# A minibinder against Cas3-HD

The target is the CRISPR-associated endonuclease Cas3-HD from Thermoproteaceae.

Target sequence: MSCCAYFRGRDCLQTYEDHITQALEACERLRPYYGRWMEKAFGTADAAALAVEFHDLGKLAKAYIAGNRARYRHEVLGAYFALKTLQTEARYYVAAAVALHHEPMILAAYAGELGERAIHVSTLRAMLKDSDLSLGCTPNYSYRPEVAAALREWASRPPTADDVADAFQELAVYLSGGAPEEARVKRLRVAGLLHVLTVCDNWGARGRPGEGTFISRYMTVSELGL

Starting binder sequence: SKEEIVEKLLKSIKEGKVSMEDVIIVFLYMMNDGTFDELEEVLKIFNAFERKAEENGEEEFVEFDPDENEILERLIKKMEQ

The predicted pose of the binder on its target:
């Protein structure tokens, strides 16, 4: 049985696998435009593909599959796994982009951009404490080794609300640290990665019944000069 | 062609009808070939588009302020390089 990226009621209107593979298609087609920048910023042009593959991991949790609870946010768990599984400094930027991809202006405070509307660690802990954070579905596509490692760890030991809260505090400390010019570079790195992720994510939502995303309604990949 | 893309983008600015697609195209070219400051400029335009579109009921096209148009025109002309 396929995992789900988009529910309407109890019906799955887009599989997780279709969403991720479509987003990865956009990621590959756009690589000539972002790859050199990401190699310089993160040591790898694969930062975009990693962000795509981690961004919706929280949709694999039992809490998500059992039904939308107003307080469970899938991007939080995806960011957690990106931060805890990836081994390079890029993990902070991938996690930040994943955390922000659903509500970027409200969550920008974790990246140090706006400051006033951050989700507090205690609020995050309360949001997750009653949610079943165990792995509920294993996706059926050829995922990267880093994602496979995250899924194995998830299956063996689900994170607690405290684990996730601690990870977000670590992320906030990293992103707010350093001299003013270093903080500006960190914000630019998060914003650049986030915007590439957003374009890919919107492309990945193609084919959902009803209203498409803002980008997919008015743009094709060919119109980007590809 | 790149020349055709540039002509379309400049026309969009002149007509006061810039789309999110137009901003994304400029963004991707600036990631590839822009300076640090130019990339920061286009990201600010990206955010300005979202704000203006939201304020005007999620309009598909935005008319930017003269300063924003000047920035976009400069970035777009650099794409022909």
């Amino acid at each position: 049985m396929s995992c789900c990226a988009y529910f309407r009621g109890r019906d799955c209107l887009q599989t997780y696998e279709d969403h991720i593979t479509q987003a990865l298609e956009a990621c590959e087609r756009l690589r000539p435009y972002y790859g050199r920048w990401m190699e310089k910023a993160f040591g790898t042009a694969d930062a975009a593909a990693l962000a795509v593959e981690f961004h919706d991991l929280g949709k694999l949790a039992k809490a998500y599959i059992a039904g939308n609870r107003a307080r469970y946010r899938h991007e939080v768990l995806g960011a957690y796994f990106a931060l805890k599984t990836l081994q390079t400094e890029a993990r902070y930027y991938v996690a930040a982009a994943v955390a922000l991809h659903h509500e970027p202006m409200i969550l920008a405070a974790y990246a140090g951009e706006l400051g006033e509307r951050a989700i507090h660690v205690s609020t995050l802990r309360a949001m997750l404490k009653d949610s079943d954070l165990s792995l509920g579905c294993t996706p059926n596509y050829s995922y990267r080794p880093e994602v496979a490692a995250a899924l194995r760890e998830w299956a063996s030991r689900p994170p607690t609300a405290d684990d996730v809260a601690d990870a977000f505090q670590e992320l906030a400390v990293y992103l707010s640290g350093g001299a003013p010019e270093e903080a500006r570079v960190k914000r630019l790195r998060v914003a650049g990665l986030l915007h590439v992720l957003t374009v890919c994510d919107n492309w990945g939502a193609r084919g959902r019944p009803g209203e498409g995303t803002f980008i997919s309604r008015y743009m094709t990949v060919s119109e980007l000069g590809l | 062609s790149k020349e055709e893309i540039v002509e379309k983008l400049l026309k969009s600015i002149k007509e006061g009808k810039v789309s999110m697609e137009d901003v994304i195209i400029v963004f991707l070219y600036m990631m590839n070939d822009g300076t640090f400051d130019e990339l920061e400029e286009v990201l600010k335009i990206f955010n300005a588009f979202e704000r203006k579109a939201e304020e005007n009921g999620e309009e598909e096209f935005v008319e930017f302020d003269p300063d924003e148009n000047e920035i976009l025109e400069r970035l777009i002309k650099k794409m022909e390089q």

All structures and outcomes here are computed predictions, and none has been tested at the bench.

Mutant 1. The binder takes I to T at position 25, in helix 2, and K to N at position 44, in helix 3. This mutant is predicted to bind more strongly than the starting design and becomes the incumbent. I25 grazes target E223 and L224, whereas T25 grazes target V221, and position 44 makes no lasting contact either way. Binder L28 and N32 each lose a contact with target Y33, so the contacts do not explain the gain.

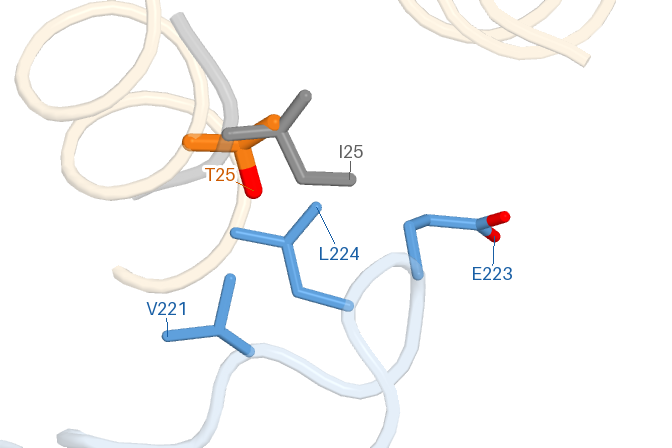
I to T at position 25 beside target V221, E223 and L224, with the old side chain gray, the new one orange and target residues blue. In every panel, a dashed line is a polar contact in that particular model; the text follows the consensus of the predictions, so the two can differ.

Mutant 2. With M to L at position 20, E to L at position 40, E to D at position 50 and E to K at position 60, modelled binding drops sharply, and the incumbent stays. The mutant has no reliable pose. In the incumbent, M20 rests on target Y218, E40 forms a salt bridge with target R184, and E50 and E60 only skim the surface. Leucine cannot keep that salt bridge, a plausible cost, though the four replacements cannot be separated.

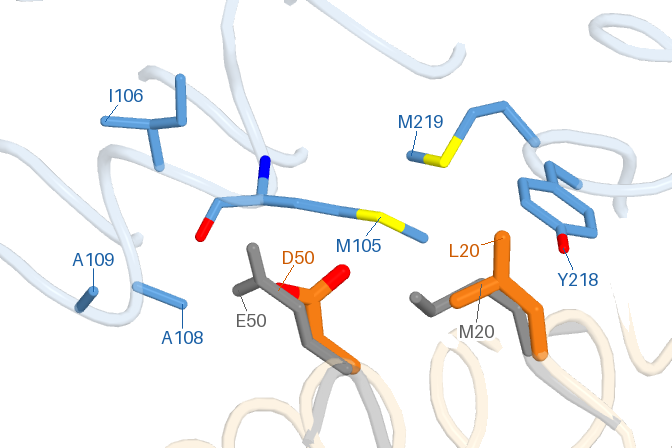
M to L at position 20 and E to D at position 50, overlaid on the earlier pose near target M105, I106, Y218 and M219.

Mutant 3. The mutant with N to V at position 32 and N to F at position 47 is predicted to fall far short of the incumbent in binding, and is dropped. N32, in the loop after helix 2, hydrogen bonds to the backbone of target P32, Y33, R36 and W37, while N47 has no stable contact. A valine side chain cannot make these bonds, which may be why no dependable pose emerges.

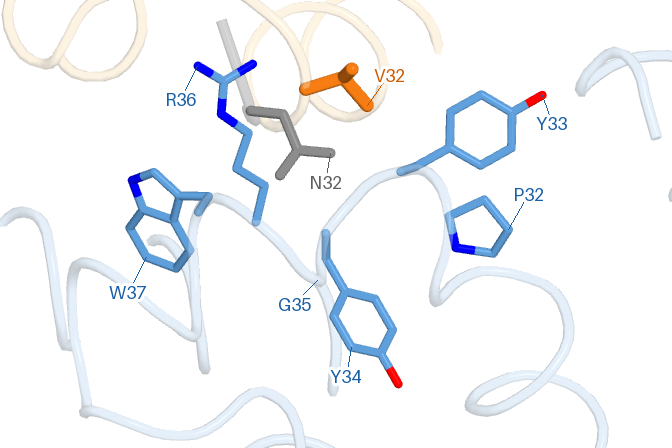
N to V at position 32 beside the target stretch from P32 to W37.

Mutant 4. Carrying I to T at position 5 and I to E at position 24, this mutant is predicted to bind less tightly than the incumbent, which is retained. In helix 1, T5 keeps the contact with target E223 and adds a hydrogen bond. In helix 2, I24 lies against target V199 and M219; E24 keeps V199, loses M219, reaches V221 and hydrogen bonds to H195. The likely difficulty is a charge placed in a mostly nonpolar patch, which the new bonds may not repay.

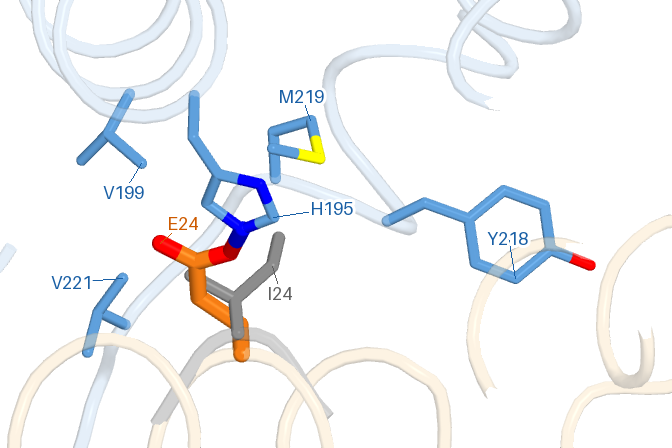
I to E at position 24 among target H195, V199, Y218, M219 and V221.

Mutant 5. N to T at position 32 with E to S at position 50 gives a much weaker predicted binder than the incumbent, and neither is kept. No pose can be trusted. E50 only brushes target M105 and I106, so suspicion falls on N32 again. Threonine is polar but short and branched, and probably cannot reach the target backbone as the asparagine amide does.

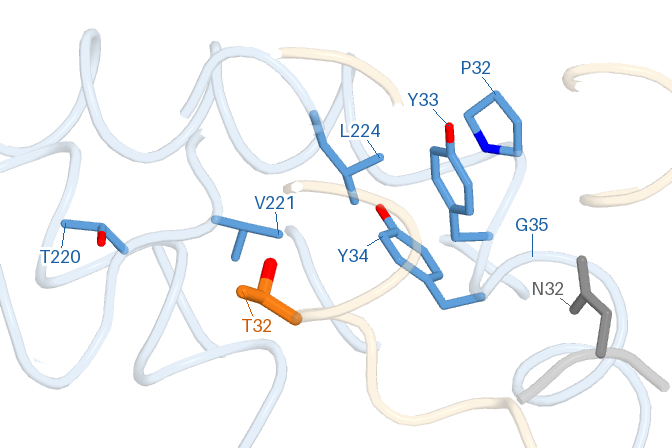
N to T at position 32, overlaid on the earlier pose near target P32, Y33, Y34 and G35.

Mutant 6. The computed effect of E to A at position 21, L to F at position 39 and E to P at position 50 is a large loss of target engagement, so the incumbent stands. A21 gives up hydrogen bonds to target T220 and S222 and sits against E223 and L224. F39 keeps target W37 but trades L188 for G192, and P50 touches target M105. Binder E40 gains a salt bridge to target R187, but N32 loses its bonds to the backbone of target R36 and W37. Proline within helix 3, or the bulkier F39, may disturb the fit.

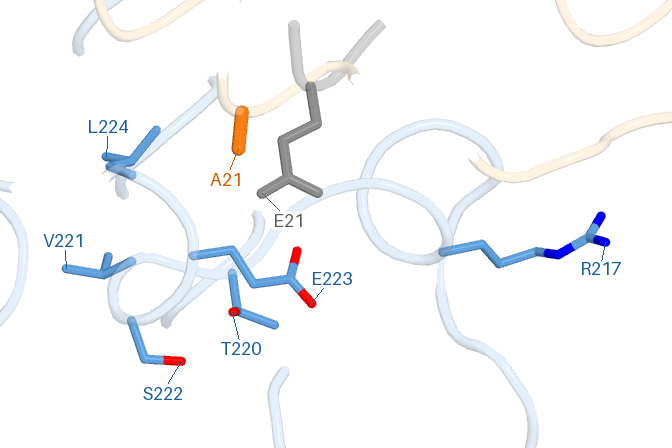
E to A at position 21 beside target T220, V221, S222, E223 and L224.

Mutant 7. The mutant with K to L at position 8, D to N at position 33 and E to R at position 59 is expected to bind far less strongly and is set aside. Two salt bridges disappear, from binder K8 to target E223 and from binder D33 to target R36, while position 59 has no steady contact before or after. The pose shifts, and binder Y29 leaves target Y33. Asparagine has nearly the shape of aspartate yet hardly touches R36, suggesting that charge holds this pair together.

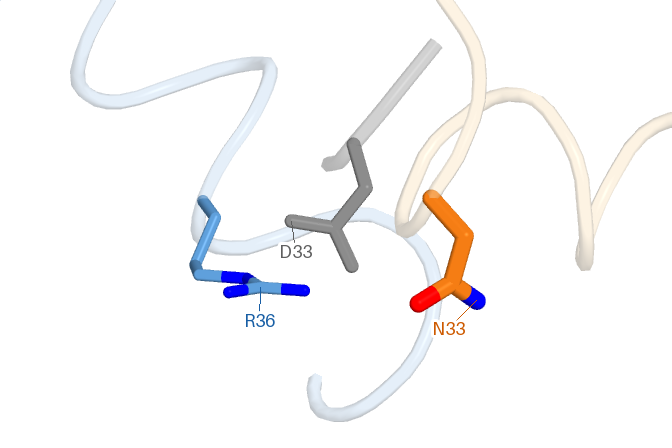
D to N at position 33 beside target R36.

Mutant 8. With E to A at position 21, I to Y at position 24, L to F at position 28 and E to Y at position 50, modelled binding rises, and this mutant becomes the incumbent. Y24 keeps target V199 and M219 and adds both packing and a hydrogen bond with H195. L28 touches target V221 and L224, whereas F28 spans L30, Y33, V196, V199 and L224. Y50 settles against target L107. The larger rings plausibly fill the nonpolar surface better, although no replacement is isolated. A21 again sheds the glutamate's hydrogen bonds, so these appear dispensable.

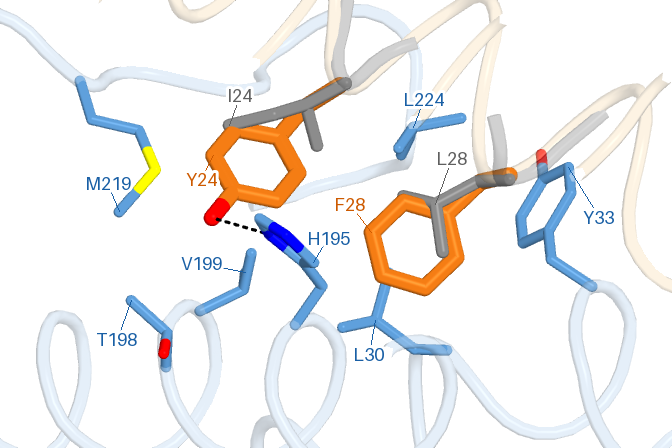
L to F at position 28 and I to Y at position 24 among target L30, Y33, H195, V199, M219 and L224.

Mutant 9. The mutant with M to L at position 31, F to M at position 36 and E to L at position 80 outperforms the incumbent in predicted binding and takes its place. L31 keeps target Y34 and W37 but loses V196. M36, in helix 3, covers target V185 and L188 just as F36 does, and position 80 in helix 4 has no steady contact. Binder L39 regains target L188, perhaps helped by a more flexible neighbor, but the contacts give little explanation.

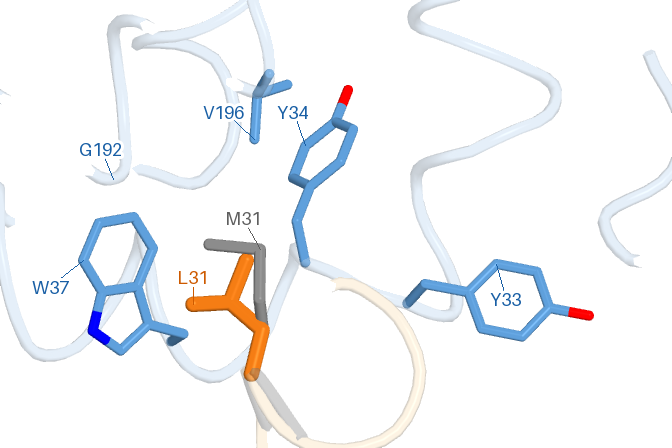
M to L at position 31 near target Y33, Y34, W37, G192 and V196.

Mutant 10. Carrying A to P at position 21, F to H at position 27, Y to F at position 29 and E to R at position 40, this mutant is predicted to bind far less tightly, and it is discarded. It finds no convincing pose. In the incumbent, F27 lies on target G192, H195 and V196, Y29 on target Y33 and L224, and E40 pairs with target R184. R40 would put like charges together, and proline could strain helix 2; either might account for the loss.

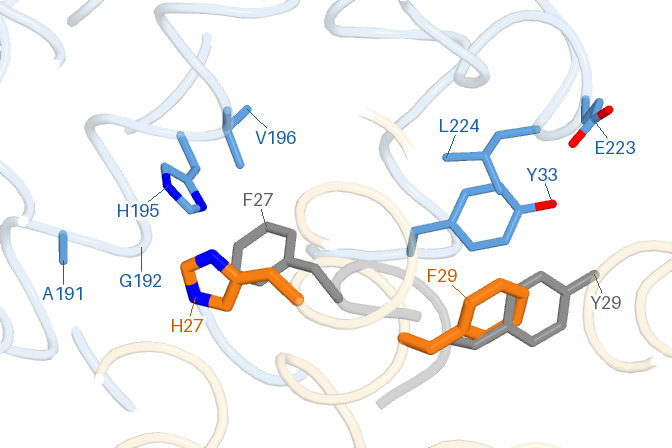
F to H at position 27 and Y to F at position 29 near target Y33, G192, H195, V196 and L224.

Mutant 11. I to R at position 5, M to W at position 20 and D to Y at position 33 give a much weaker predicted binder, leaving the incumbent unchanged. R5 exchanges packing on target E223 for a hydrogen bond to the backbone of G225. W20 keeps target F214 and M219 but loses I215. Binder Y33 only grazes target R36, so that salt bridge is gone, as in mutant 7. Binder K8 and Y29 also lose their partners, so the damage may have several sources.

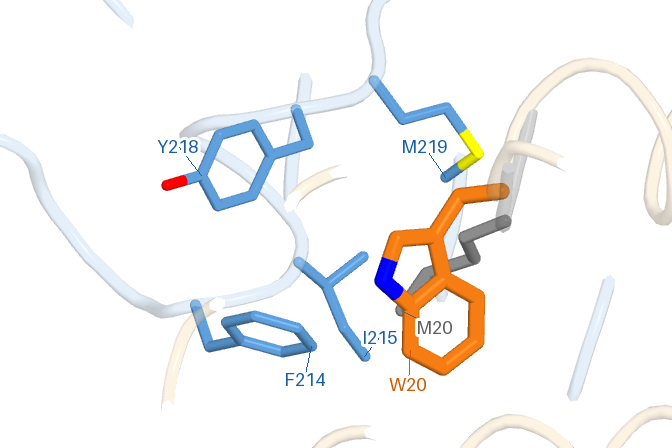
M to W at position 20 beside target F214, I215, Y218 and M219.

Mutant 12. The computed effect of L to V at position 43 and E to G at position 58 is target engagement comparable to the incumbent's, and neither is adopted. The shorter V43 keeps target L188 and A191 but no longer reaches H195. G58, in a loop, loses the salt bridge to target R217 and most of its contact with F214, which binder M20 and F49 also leave. This part of the interface seems to contribute little.

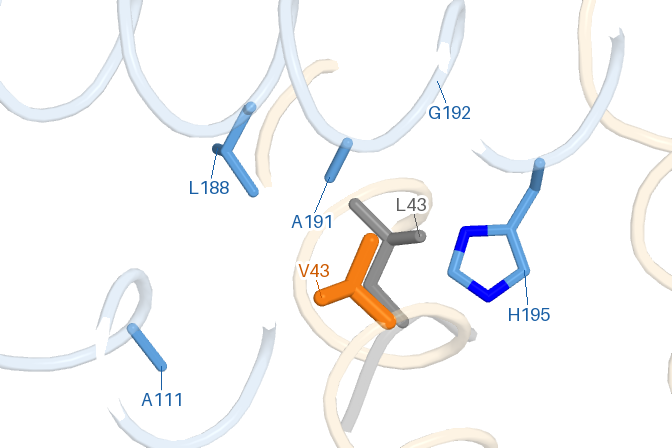
L to V at position 43 near target L188, A191, G192 and H195.

Mutant 13. The mutant with M to L at position 20, Y to Q at position 29 and E to A at position 59 is expected to bind about as strongly as the incumbent, which remains. L20 keeps target I215 and M219 and swaps F214 for Y218. Q29 moves from target Y33 and L224 to L226, and position 59 stays marginal. Binder A21 and Y24 gain contacts that may compensate. The salt bridge from binder K8 to target E223 vanishes without net cost, which points more toward D33 as the important loss in mutants 7 and 11.

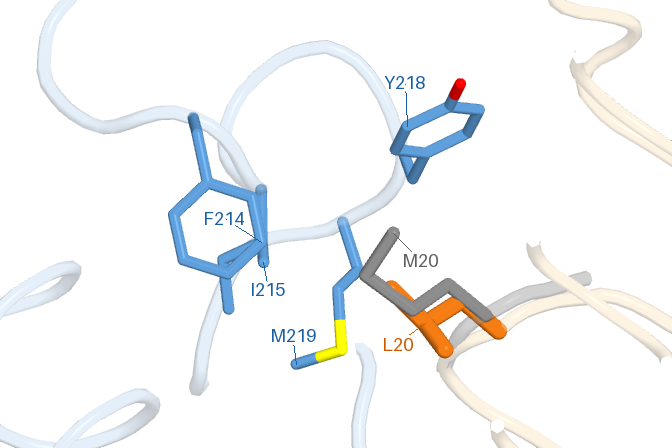
M to L at position 20 beside target F214, I215, Y218 and M219.

Mutant 14. With Y to F at position 24, D to F at position 37 and E to M at position 59, modelled binding drops steeply, and the incumbent holds. No credible pose is found. In the incumbent, Y24 packs against target H195, V199, M219 and V221, which phenylalanine could in principle also do, and E59 is peripheral. Removing the salt bridge from binder D37 to target R184 is the likelier cause, though loss of the tyrosine hydroxyl cannot be excluded.

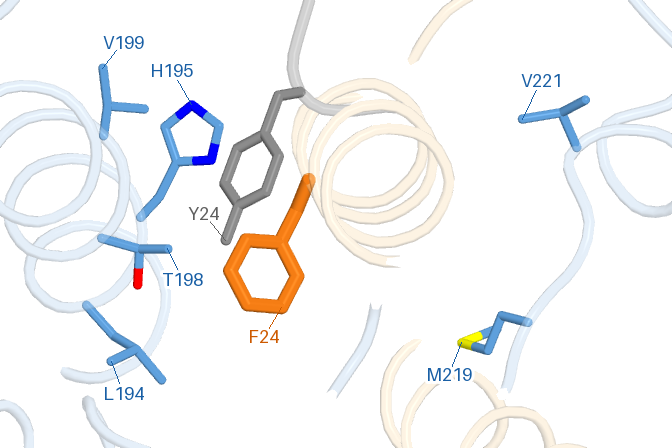
Y to F at position 24 among target H195, T198, V199, M219 and V221.

Mutant 15. The mutant with K to N at position 8, Y to R at position 29 and L to K at position 31 badly underperforms the incumbent in predicted binding and is not kept. Its pose is uncertain. The contacts of K8 and Y29 appear expendable in mutant 13, which directs attention to L31, seated against target Y34 and W37. Lysine would probably bury a charge there, and both new positive charges may also be repelled by target R36.

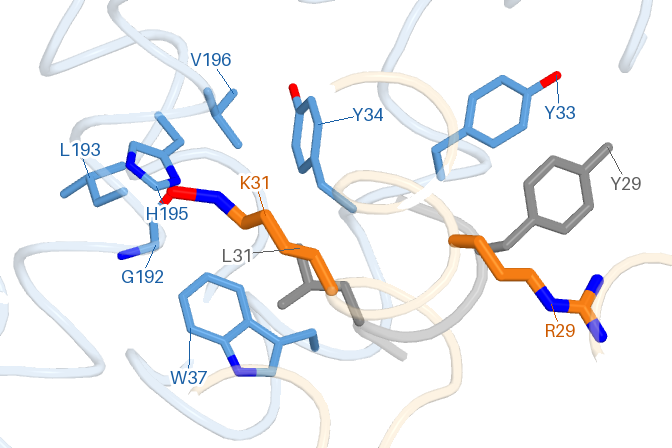
L to K at position 31 and Y to R at position 29 near target Y33, Y34, W37 and V196.

Mutant 16. Carrying F to N at position 27, L to Y at position 43 and E to W at position 58, this mutant is predicted to bind about as tightly as the incumbent, and does not displace it. N27 loses target G192 and V196 but hydrogen bonds to H195. Y43 keeps target L188 and A191, leaves H195, and reaches A111 and R187. W58 keeps target F214 and trades the R217 salt bridge for packing on M105. The added aromatic contacts may offset the loss of the ring at position 27.

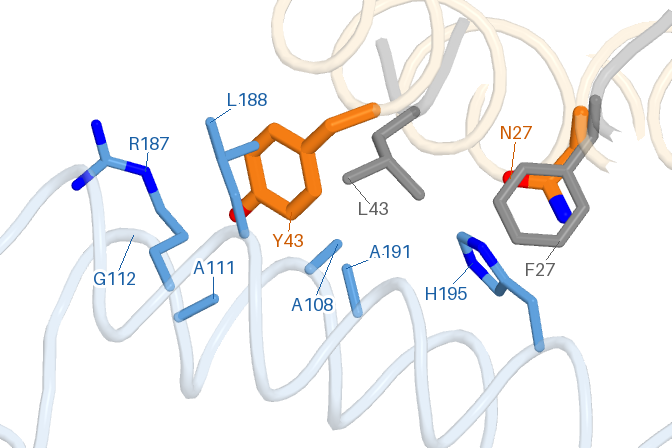
L to Y at position 43 and F to N at position 27 near target A111, R187, L188, A191 and H195.

The best design overall is mutant 9, which carries the replacements of mutants 1, 8 and 9. It is predicted to bind far better than the starting design, with a confidently modelled interface.

Final binder sequence: SKEEIVEKLLKSIKEGKVSMADVYTVFFYMLNDGTMDELEEVLNIFNAFYRKAEENGEEEFVEFDPDENEILERLIKKMLQ

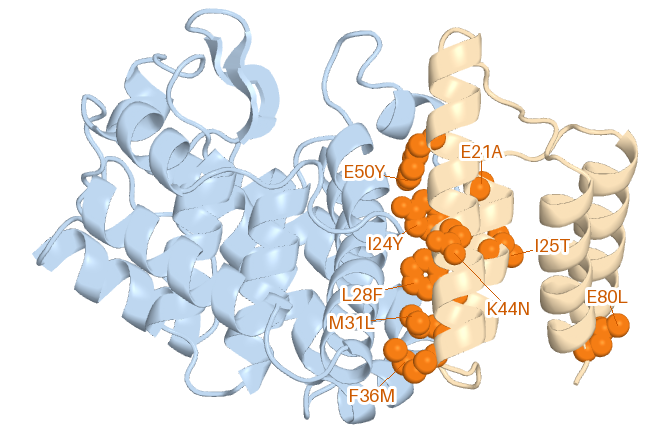
The final complex, with the target pale blue, the binder pale orange and side chains that differ from the start as orange spheres.

The predictions favor a nonpolar core on binder helices 2 and 3, although every inference comes from replacements made in combination. Aromatic rings at binder positions 24 and 28 suit the surface around target H195, V196, V199 and L224. Leucine at position 31 suits target Y34 and W37, and M36 and L39 cover target L188. Around this core, the predictions favor keeping binder N32 for its bonds to the target backbone, D33 opposite target R36, and D37 and E40 opposite target R184. Every mutant that replaces one of these four is predicted to bind far less well.

There appears to be more freedom at binder positions 20, 27, 29, 43 and 58, each of which changes in at least one mutant without net loss. The predictions argue against charged side chains at binder positions 24 and 31, proline within the interface helices, and removing or reversing the negative charges that face target R36 and R184.